# Side-chain requirements of a nanobody against an LprI domain protein

The target was a bacterial protein containing the N-terminal domain of the lysozyme inhibitor LprI, and the sequence used may represent only one domain of it.

Target sequence: MFTPKRFALLALLGLPLATLQAAEPSFSCTKVEAGSIEALICQAPALAELDQKMSDIYQQASAKAANQHPPVLKAEQRGWIKGRNDCWKAADREQCVAESYRLRIAELQARYALLKGTGSVHFQCDGLPAKEVIVTYYPTEPGTLLAELADSVSLMYQQPAASGSKYQGRNESFWEHQGEATVVWGYGSPEMKCQAK

Starting nanobody (VHH): EVQLVESGGGLVQTGDSLRLSCAASGSTSDFLMMAWFRQAPGKQRELVARVYDSGITSYADFAKVRFTISRDTAKQTVYLQMSSLRPEDTAVYYCAVREGIYLYWGQGTQVTVSS

Co-folded model of the target and the binder:
């Protein structure tokens, strides 16, 4: 008795699924250097999917940046790629690369308004009418906001917090509870106490 | 791509009024802020007025009494009503809109106020 050996062929479900990984990155995997971060992206379907999403998000940002002067997006993206490739130093390289993609996607989505935000929310600070922080929240992952004070704008990323919503930018922070916010604007600056209007 | 077209500039006399218009196109995204800036000969570009999607406005000190900014959300258009014009208001007036972190600029419209 013969033909039932085809039942062993049904065990192929594992093998074909492995070979049917549809997620390919935006770059060619045929010339990547062994041991490189590019090689890791090619071998990890989750990273390849993040790279595909990055390519799509970058194209959307590029369309909005067409008349940006000076044109900074392309150079910033090249710098980001070099930073991503520094993940070879990390203990968990796959996690390092994935986080690099997620943060950059969120950054581009917020900076170029590629997602619908909340509209402007105005906070009056320290009881002074002229001291105003204007905030727009974006449903990025991680969550983000753009905050404006006077002529400056800060992109901030949501941080873990025991209560309320905390956001951190390069030198700025915003910690909000139910319409009240504590804001630090610039390295070493005193806290502002702000109230949603 | 976001494009801005200013209109309404020209040569006027001291004491006259002008209304500047700026039509924004090329995006379906919400503009968080629309504004007018100006640049006089030999000077840096400076804010005149801005209006947020909330309807809240702010003005430079020189503009508070004589100028009014408004927007028509349905037309994606911002206006600057200028009254009691003076020779020192002579400048190129630029429309700007903010989408995300970036400002987008029009090419400008000349306003010249003769004495």
């Amino acid at each position: 008795m013969f033909t039932p050996k085809r039942f062993a062929l049904l065990a192929l479900l594992g093998l074909p699924l492995a070979t049917l990984q549809a997620a390919e990155p935006s770059f060619s995997c045929t010339k990547v250097e062994a041991g490189s971060i590019e090689a890791l992206i090619c071998q990890a379907p989750a990273l390849a999917e993040l790279d595909q999403k990055m390519s799509d998000i970058y194209q959307q940002a590029s369309a909005k940046a067409a008349n940006q002067h000076p044109p900074v997006l392309k150079a910033e993206q090249r710098g980001w790629i070099k930073g991503r490739n520094d993940c070879w130093k990390a203990a968990d390289r796959e996690q390092c690369v994935a986080e690099s993609y997620r943060l950059r996607i969120a950054e581009l989505q917020a900076r170029y308004a590629l997602l619908k935000g909340t509209g402007s929310v105005h906070f009056q600070c320290d009881g002074l009418p002229a001291k105003e922080v204007i905030v727009t929240y974006y449903p990025t992952e991680p969550g983000t906001l753009l905050a404006e004070l006077a002529d400056s704008v800060s992109l901030m990323y949501q941080q873990p917090a025991a209560s309320g919503s905390k956001y951190q930018g390069r030198n700025e922070s915003f910690w909000e509870h139910q319409g009240e916010a504590t804001v630090v604007w610039g390295y070493g600056s005193p806290e502002m106490k702000c109230q949603a209007k | 791509e976001v494009q801005l077209v200013e209109s309404g500039g020209g040569l006027v006399q001291t004491g006259d009024s002008l209304r500047l218009s700026c039509a924004a196109s090329g995006s379906t995204s919400d503009f968080l802020m629309m504004a007018w800036f100006r640049q006089a000969p030999g000077k840096q570009r400076e804010l005149v007025a801005r209006v947020y999607d909330s309807g809240i406005t702010s003005y430079a000190d020189f503009a508070k009494v004589r100028f009014t900014i408004s927007r028509d959300t349905a037309k994606q258009t911002v206006y600057l009503q200028m009254s009691s014009l003076r020779p020192e208001d002579t400048a190129v007036y630029y429309c700007a809109v903010r989408e995300g972190i970036y400002l987008y600029w029009g090419q400008g419209t000349q306003v010249t106020v003769s004495s």

Both chains were numbered sequentially, not by an antibody scheme. The site on the target spanned a strand face bearing His122, Ile134, Thr136 and Glu148, helical segments bearing Lys64, Arg111 and Tyr112, and a loop running through Lys116 and Ser120. Every structure and outcome described here was computed, and none was measured in a laboratory. Each mutant was made from the best nanobody so far, termed the template, and compared with it.

## The strand face and its border with the helices

The Y52S mutant changed a CDR2 tyrosine that lay against target His122, Ile134 and Glu148 and hydrogen bonded to Glu148. This was predicted to weaken binding severely, and the template was kept. The mutant could not be placed reliably on the target. Serine retains a hydroxyl but has neither the reach nor the broad ring that probably anchored CDR2 on the strands.

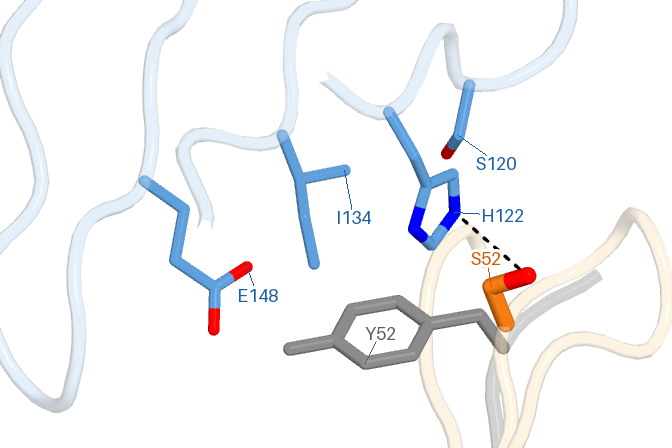
Y52S is shown near target His122, Ile134 and Glu148, with the old side chain in gray, the new one in orange and target residues in blue. Throughout, dashed lines are the polar contacts of just the one model drawn; only those that persist from model to model count as bonds in the text.

In CDR1, L32I replaced a leucine resting on target Thr136. The change was expected to enhance affinity, and this mutant became the template. Isoleucine touched the same threonine, so the contacts alone did not explain the gain, although branching nearer the backbone may have improved the fit.

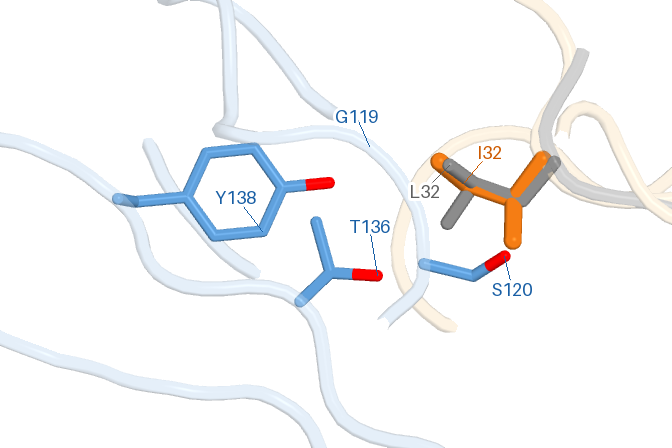
L32I is shown with target Ser120, Thr136 and Tyr138.

G100Y put a side chain on a CDR3 glycine that only grazed target Ala110 through Ala113, Tyr138 and Leu146. A large reduction in affinity was expected, and glycine was retained. The ring met target Ala110, Arg111, Tyr138, Leu146 and Leu155, but salt bridges from binder Asp30 to target Lys116 and from binder Arg50 to target Glu148 disappeared. Making room for the ring probably shifted the nanobody, at a cost that the added contacts did not repay.

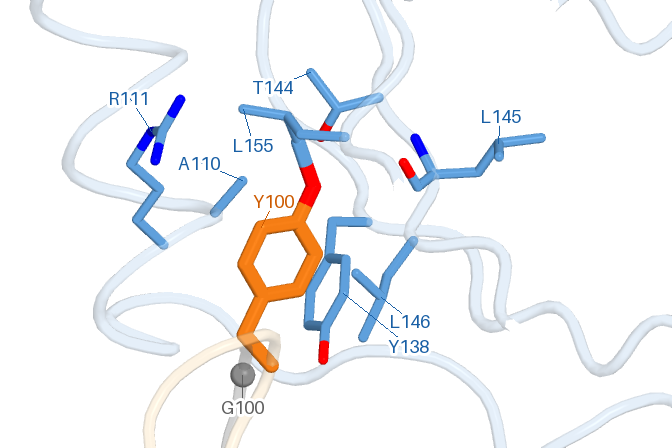
G100Y is shown among target Ala110, Arg111, Tyr138, Leu146 and Leu155.

I32Y exchanged the isoleucine on target Thr136 for an aromatic residue. Binding was predicted to weaken sharply, so isoleucine stayed. The tyrosine left Thr136 for target Ser120 and Ile134 and hydrogen bonded to Glu148, while binder Tyr104 lost its hydrogen bond to the target Lys64 backbone. The space over Thr136 appeared to suit a compact aliphatic group better than a long ring.

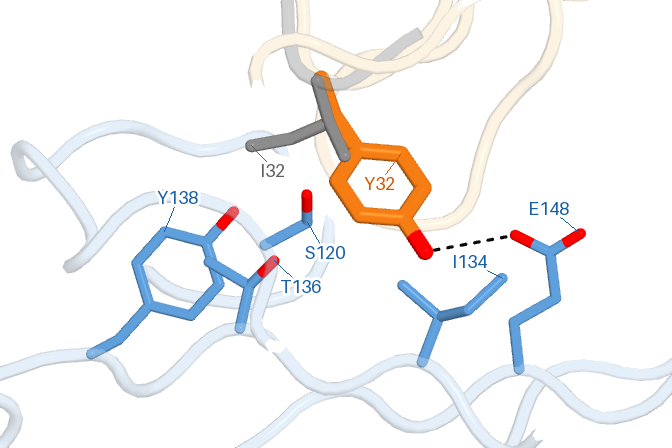
I32Y is shown with target Ser120, Ile134, Thr136 and Glu148.

## The CDR2 tip and the CDR3 contact with the helices

S54F, G100F, I101E and Y104S were made together. In the template, Ser54 hydrogen bonded to target His122, Gly100 sat loosely near target Arg111, Ile101 touched target Arg111 and Val153, and Tyr104 contacted target Lys64. The combination was expected to reduce affinity greatly and was discarded. No dependable binding arrangement emerged. A ring at position 100 echoed G100Y, and glutamate brought charge to a partly nonpolar patch, but neither could be singled out.

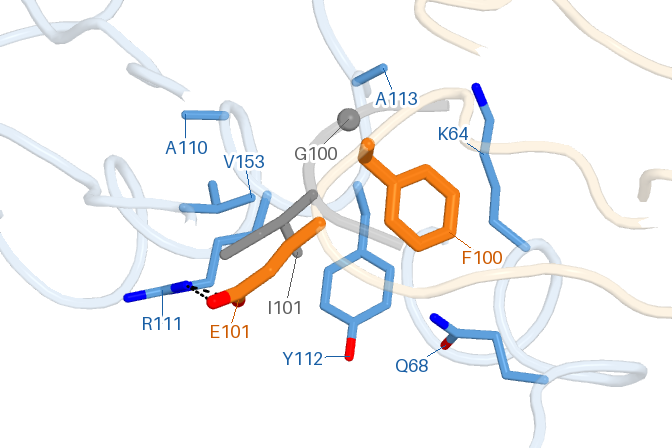
I101E and G100F are shown near target Ala110, Arg111, Tyr112 and Val153.

D53F replaced a CDR2 aspartate that lay against target Gly119 and hydrogen bonded to the side chain and backbone of Ser120. Predicted binding weakened drastically, and the template stood. The position of the nanobody became uncertain, plausibly because phenylalanine could not supply those hydrogen bonds and was bulky for so close an approach to the target loop.

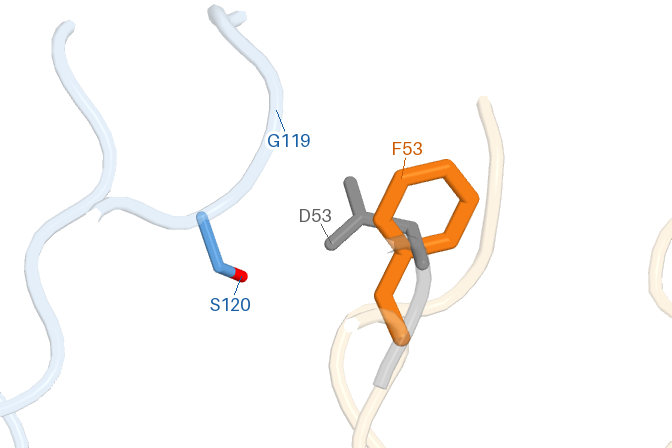
D53F is shown beside target Gly119 and Ser120.

At the end of CDR3, Y104D removed a tyrosine that leaned on target Lys64 and hydrogen bonded to its backbone. Affinity was expected to remain about the same, and the change was not adopted. Aspartate scarcely reached the lysine. Binder Asp30 lost its salt bridge, while binder Glu1 and Glu99 gained hydrogen bonds to target Asn67 and Tyr138, respectively, so losses and gains may have balanced.

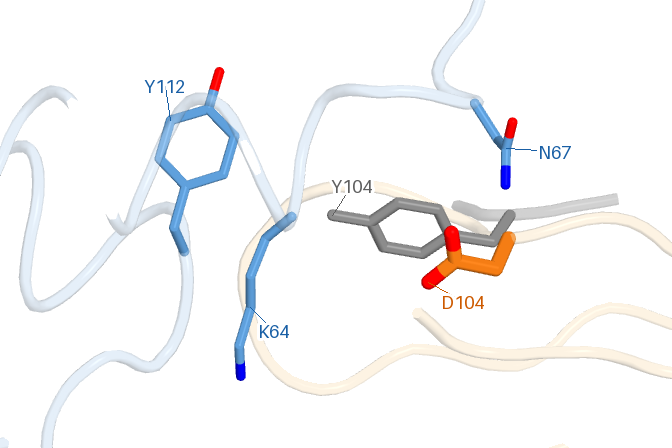
Y104D is shown with target Lys64, Asn67 and Tyr112.

I101A shortened the CDR3 residue that touched target Arg111 and Val153 and formed a backbone-to-backbone hydrogen bond with Arg111. This was predicted to strengthen binding, and the mutant became the template. Alanine kept the backbone bond and the contact with Arg111, but met target Leu146 instead of Val153. The gain came despite loss of the binder Asp30 salt bridge and some contacts of binder Tyr102, suggesting that a small side chain let the loop seat more comfortably.

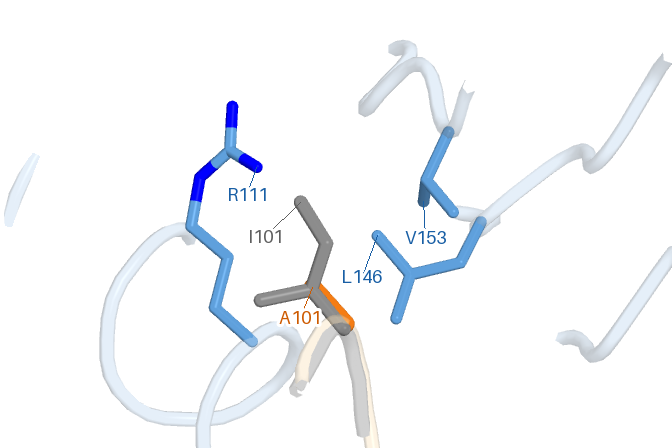
I101A is shown with target Arg111, Leu146 and Val153.

Another mutant combined D53S, S54D, A101Y and Y102K. Asp53 and Ser54 had hydrogen bonded to target Ser120 and His122, Ala101 had touched target Arg111 and Leu146, and Tyr102 had rested on target Val72, Arg111 and Tyr112. Expected affinity fell steeply, and none of the changes was kept. The complex could not be modelled with confidence. Altered CDR2 hydrogen bonding, crowding at position 101 and a lysine placed beside target Arg111 were all possible causes.

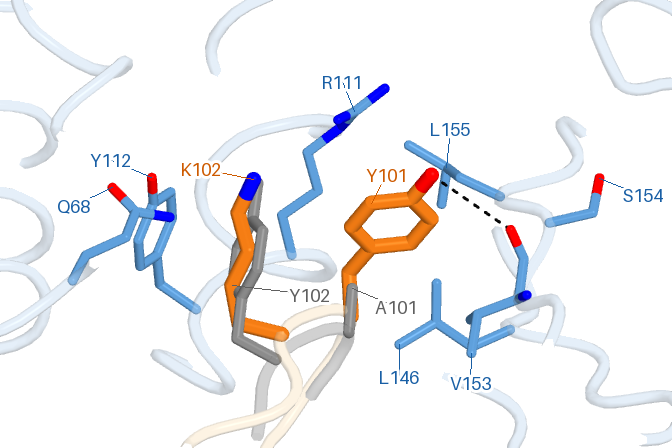
A101Y and Y102K are shown near target Arg111, Tyr112, Leu146 and Val153.

## The His122 edge and the neighbouring loops

S58Y enlarged a CDR2 serine that had no persistent contact with the target. Predicted binding was essentially unchanged, and serine was retained. The tyrosine hydrogen bonded to target His122 and Glu132 and lay against Glu132, but binder Arg50 lost its salt bridge to target Glu148, which may have cancelled any benefit.

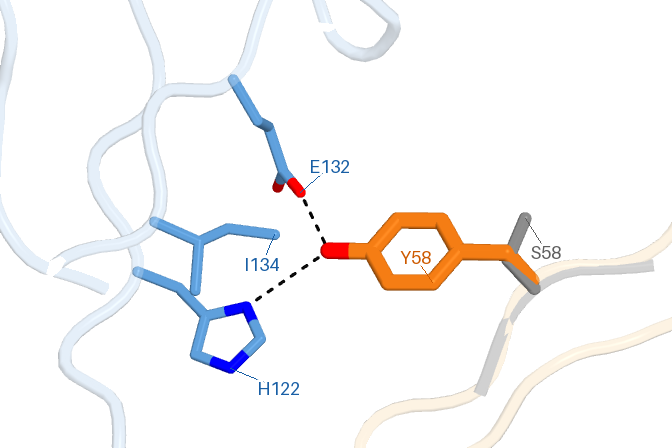
S58Y is shown with target His122, Glu132 and Ile134.

S29F, D30G, I56Y and E99L were introduced at once. Ser29 and Asp30 had no stable partners in this template, Ile56 touched target His122, and Glu99 lay against target Lys64 and Ala113, forming a salt bridge with the lysine. Together the changes were expected to enhance affinity, and all were carried into a new template. Phe29 settled on target Leu115 and Lys116, Gly30 made no lasting contact, Tyr56 covered target His122 and Glu132, and Leu99 kept the contacts of glutamate without the salt bridge. Added nonpolar contact was a plausible reason, although no single change could be credited.

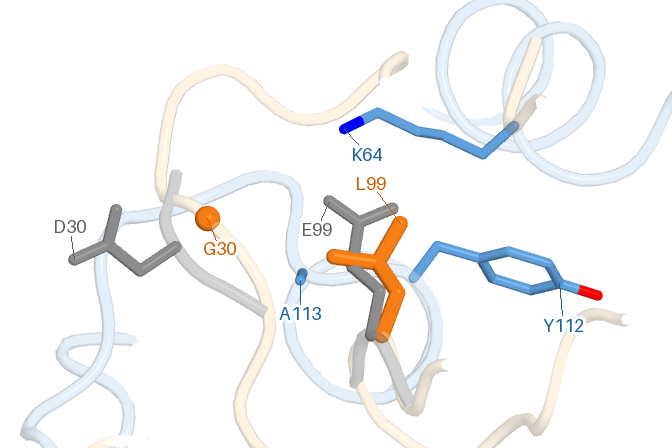
E99L and D30G are shown with target Lys64, Tyr112 and Ala113.

G26T, R50H, S54R and Y102N formed the next mutant. Gly26 had brushed target Lys64, Arg50 had formed salt bridges with target Glu148 and Asp151, Ser54 had bonded to target His122, and Tyr102 had rested on target Arg111 and Tyr112. The set was predicted to weaken binding and was dropped. Thr26 and His50 found no regular partners, Arg54 lay against target Gly119, and Asn102 hydrogen bonded to target Gln68 and the Arg111 backbone. These contacts probably failed to replace the lost charge pairing and aromatic surface, though the individual effects were not separated.

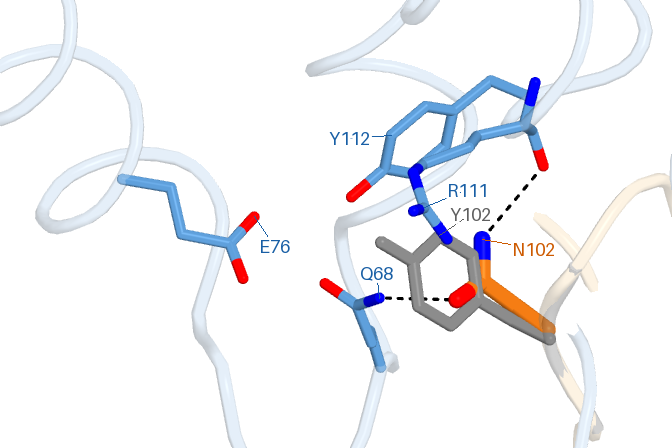
Y102N is shown with target Gln68, Arg111 and Tyr112.

S54T added a methyl group to the serine that hydrogen bonded to target His122. No appreciable shift in affinity was expected, and the template remained. Threonine preserved the bond, consistent with either small hydroxyl residue serving here. Elsewhere, binder Tyr56 gained a hydrogen bond to target Glu132, and binder Tyr104 lost contact with target Asn67.

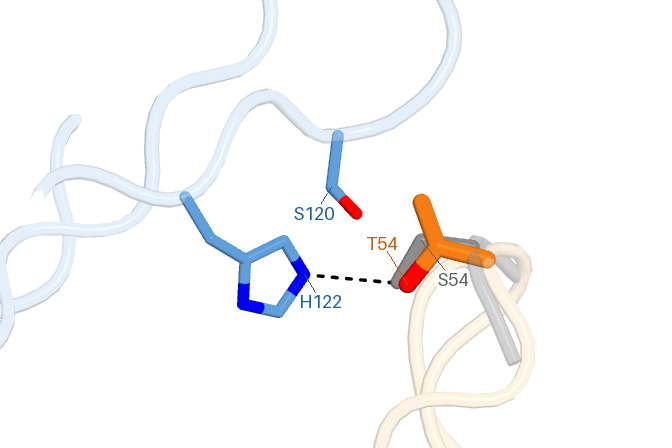
S54T is shown beside target Ser120 and His122.

## The CDR1 and CDR2 flanks

F29Y added a hydroxyl to the ring lying on target Leu115 and Lys116. Binding was predicted to hold steady, and phenylalanine was kept. Tyrosine touched the same residues, so its hydroxyl apparently neither helped nor interfered.

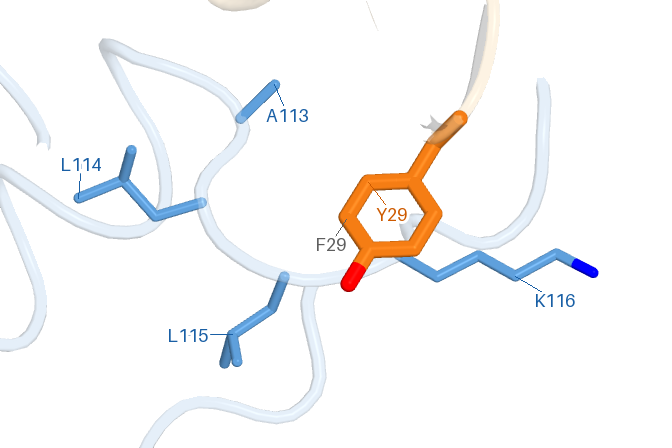
F29Y is shown with target Leu115 and Lys116.

Y56V removed the ring that covered target His122 and Glu132. Expected affinity hardly moved, leaving the template in place. Valine touched only His122, which implied that the contact with Glu132 contributed little.

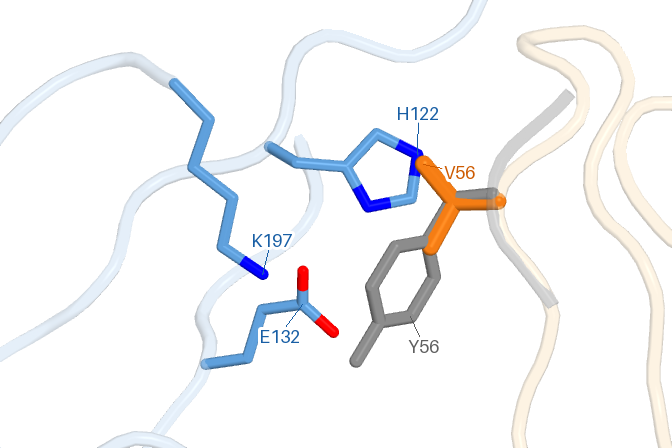
Y56V is shown with target His122, Glu132 and Lys197.

Y56R replaced the same ring, over target His122 and Glu132, with a long cationic side chain. This too was predicted to leave binding much as it was, and it was not adopted. Arginine touched target His122 and Lys197, formed a salt bridge with Glu132 and hydrogen bonded to the Lys197 backbone. At this probably exposed edge, the new polar bonds may have done little more than replace bonds to water.

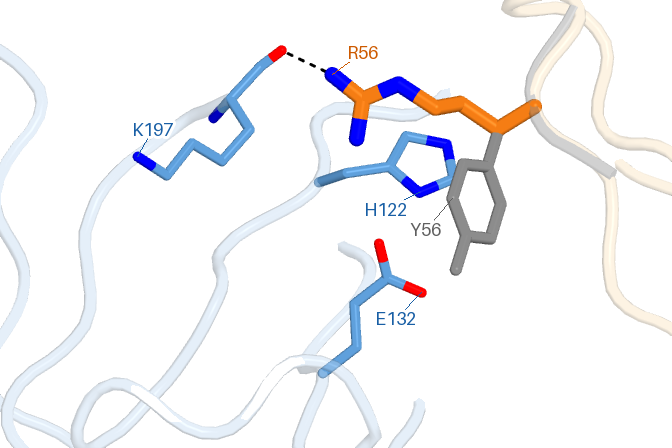
Y56R is shown with target His122, Glu132 and Lys197.

S27E, F29E, S54H and A101I were tested jointly. Ser27 had skimmed target Lys64, Phe29 had lain on target Leu115 and Lys116, Ser54 had bonded to target His122, and Ala101 had touched target Arg111 and Leu146. The mutant was expected to reduce affinity markedly and was set aside. Both glutamates contacted target Lys64, Glu29 through its backbone, while His54 moved to target Ser120 and Ile101 returned to target Val153 in place of Leu146. Reversing I101A probably contributed, but the lost Phe29 and Ser54 contacts could also have mattered.

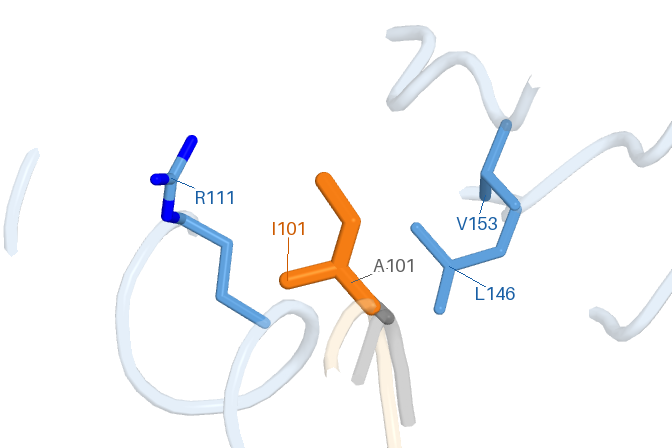
A101I is shown with target Arg111, Leu146 and Val153.

G26D placed an acid at a CDR1 glycine that made only glancing contact with target Lys64. Predicted binding stayed level, and glycine was retained. Aspartate formed a salt bridge and a backbone hydrogen bond with the lysine, but pairing with a flexible surface charge apparently offered little.

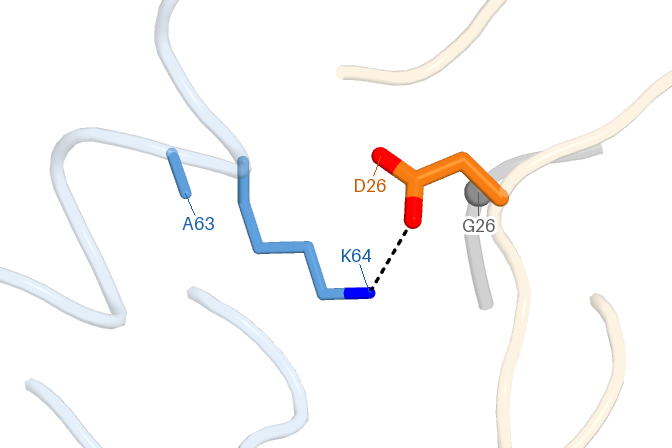
G26D is shown beside target Ala63 and Lys64.

## The interface as a whole

The best design carried S29F, D30G, L32I, I56Y, E99L and I101A. It was predicted to bind far more strongly than the starting nanobody, with a confidently modelled interface.

Final sequence: EVQLVESGGGLVQTGDSLRLSCAASGSTFGFIMMAWFRQAPGKQRELVARVYDSGYTSYADFAKVRFTISRDTAKQTVYLQMSSLRPEDTAVYYCAVRLGAYLYWGQGTQVTVSS

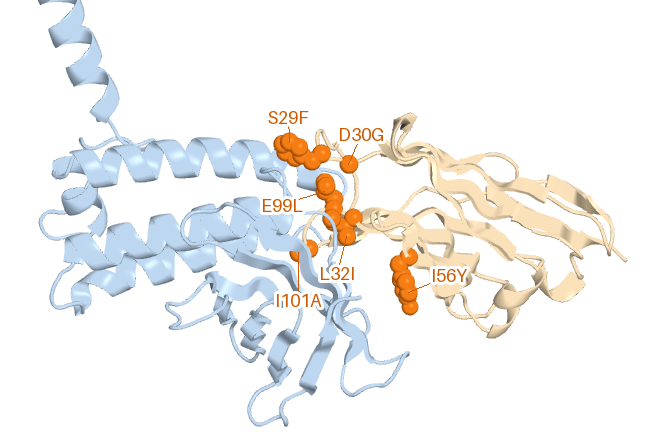
The final complex is shown with the target in pale blue, the binder in pale orange and side chains that differ from the start as orange spheres.

On the strand side, the predictions favored binder Tyr52 across target His122, Ile134 and Glu148, binder Asp53 bonded to target Ser120, and a compact isoleucine at position 32 over target Thr136. Serine or threonine at position 54 supplied a hydroxyl for target His122. Binder Arg50 and Arg98 paired with the acidic patch around target Glu148, although neither was tested alone.

Beside the helices, the predictions favored small CDR3 residues, Gly100 and Ala101, with the latter's backbone bonded to target Arg111. Binder Tyr102 on target Arg111 and Tyr112, Leu99 on target Lys64 and Ala113, and a ring at position 29 on target Leu115 and Lys116 completed the preferred surface, but their support came from combined changes.

Binder positions 26, 56, 58 and 104 tolerated the single changes tried, and new salt bridges to target Lys64 or Glu132 brought no predicted gain. The changes to avoid, by these predictions, were shrinking Tyr52 to serine and placing aromatic rings at binder positions 32, 53 or 100.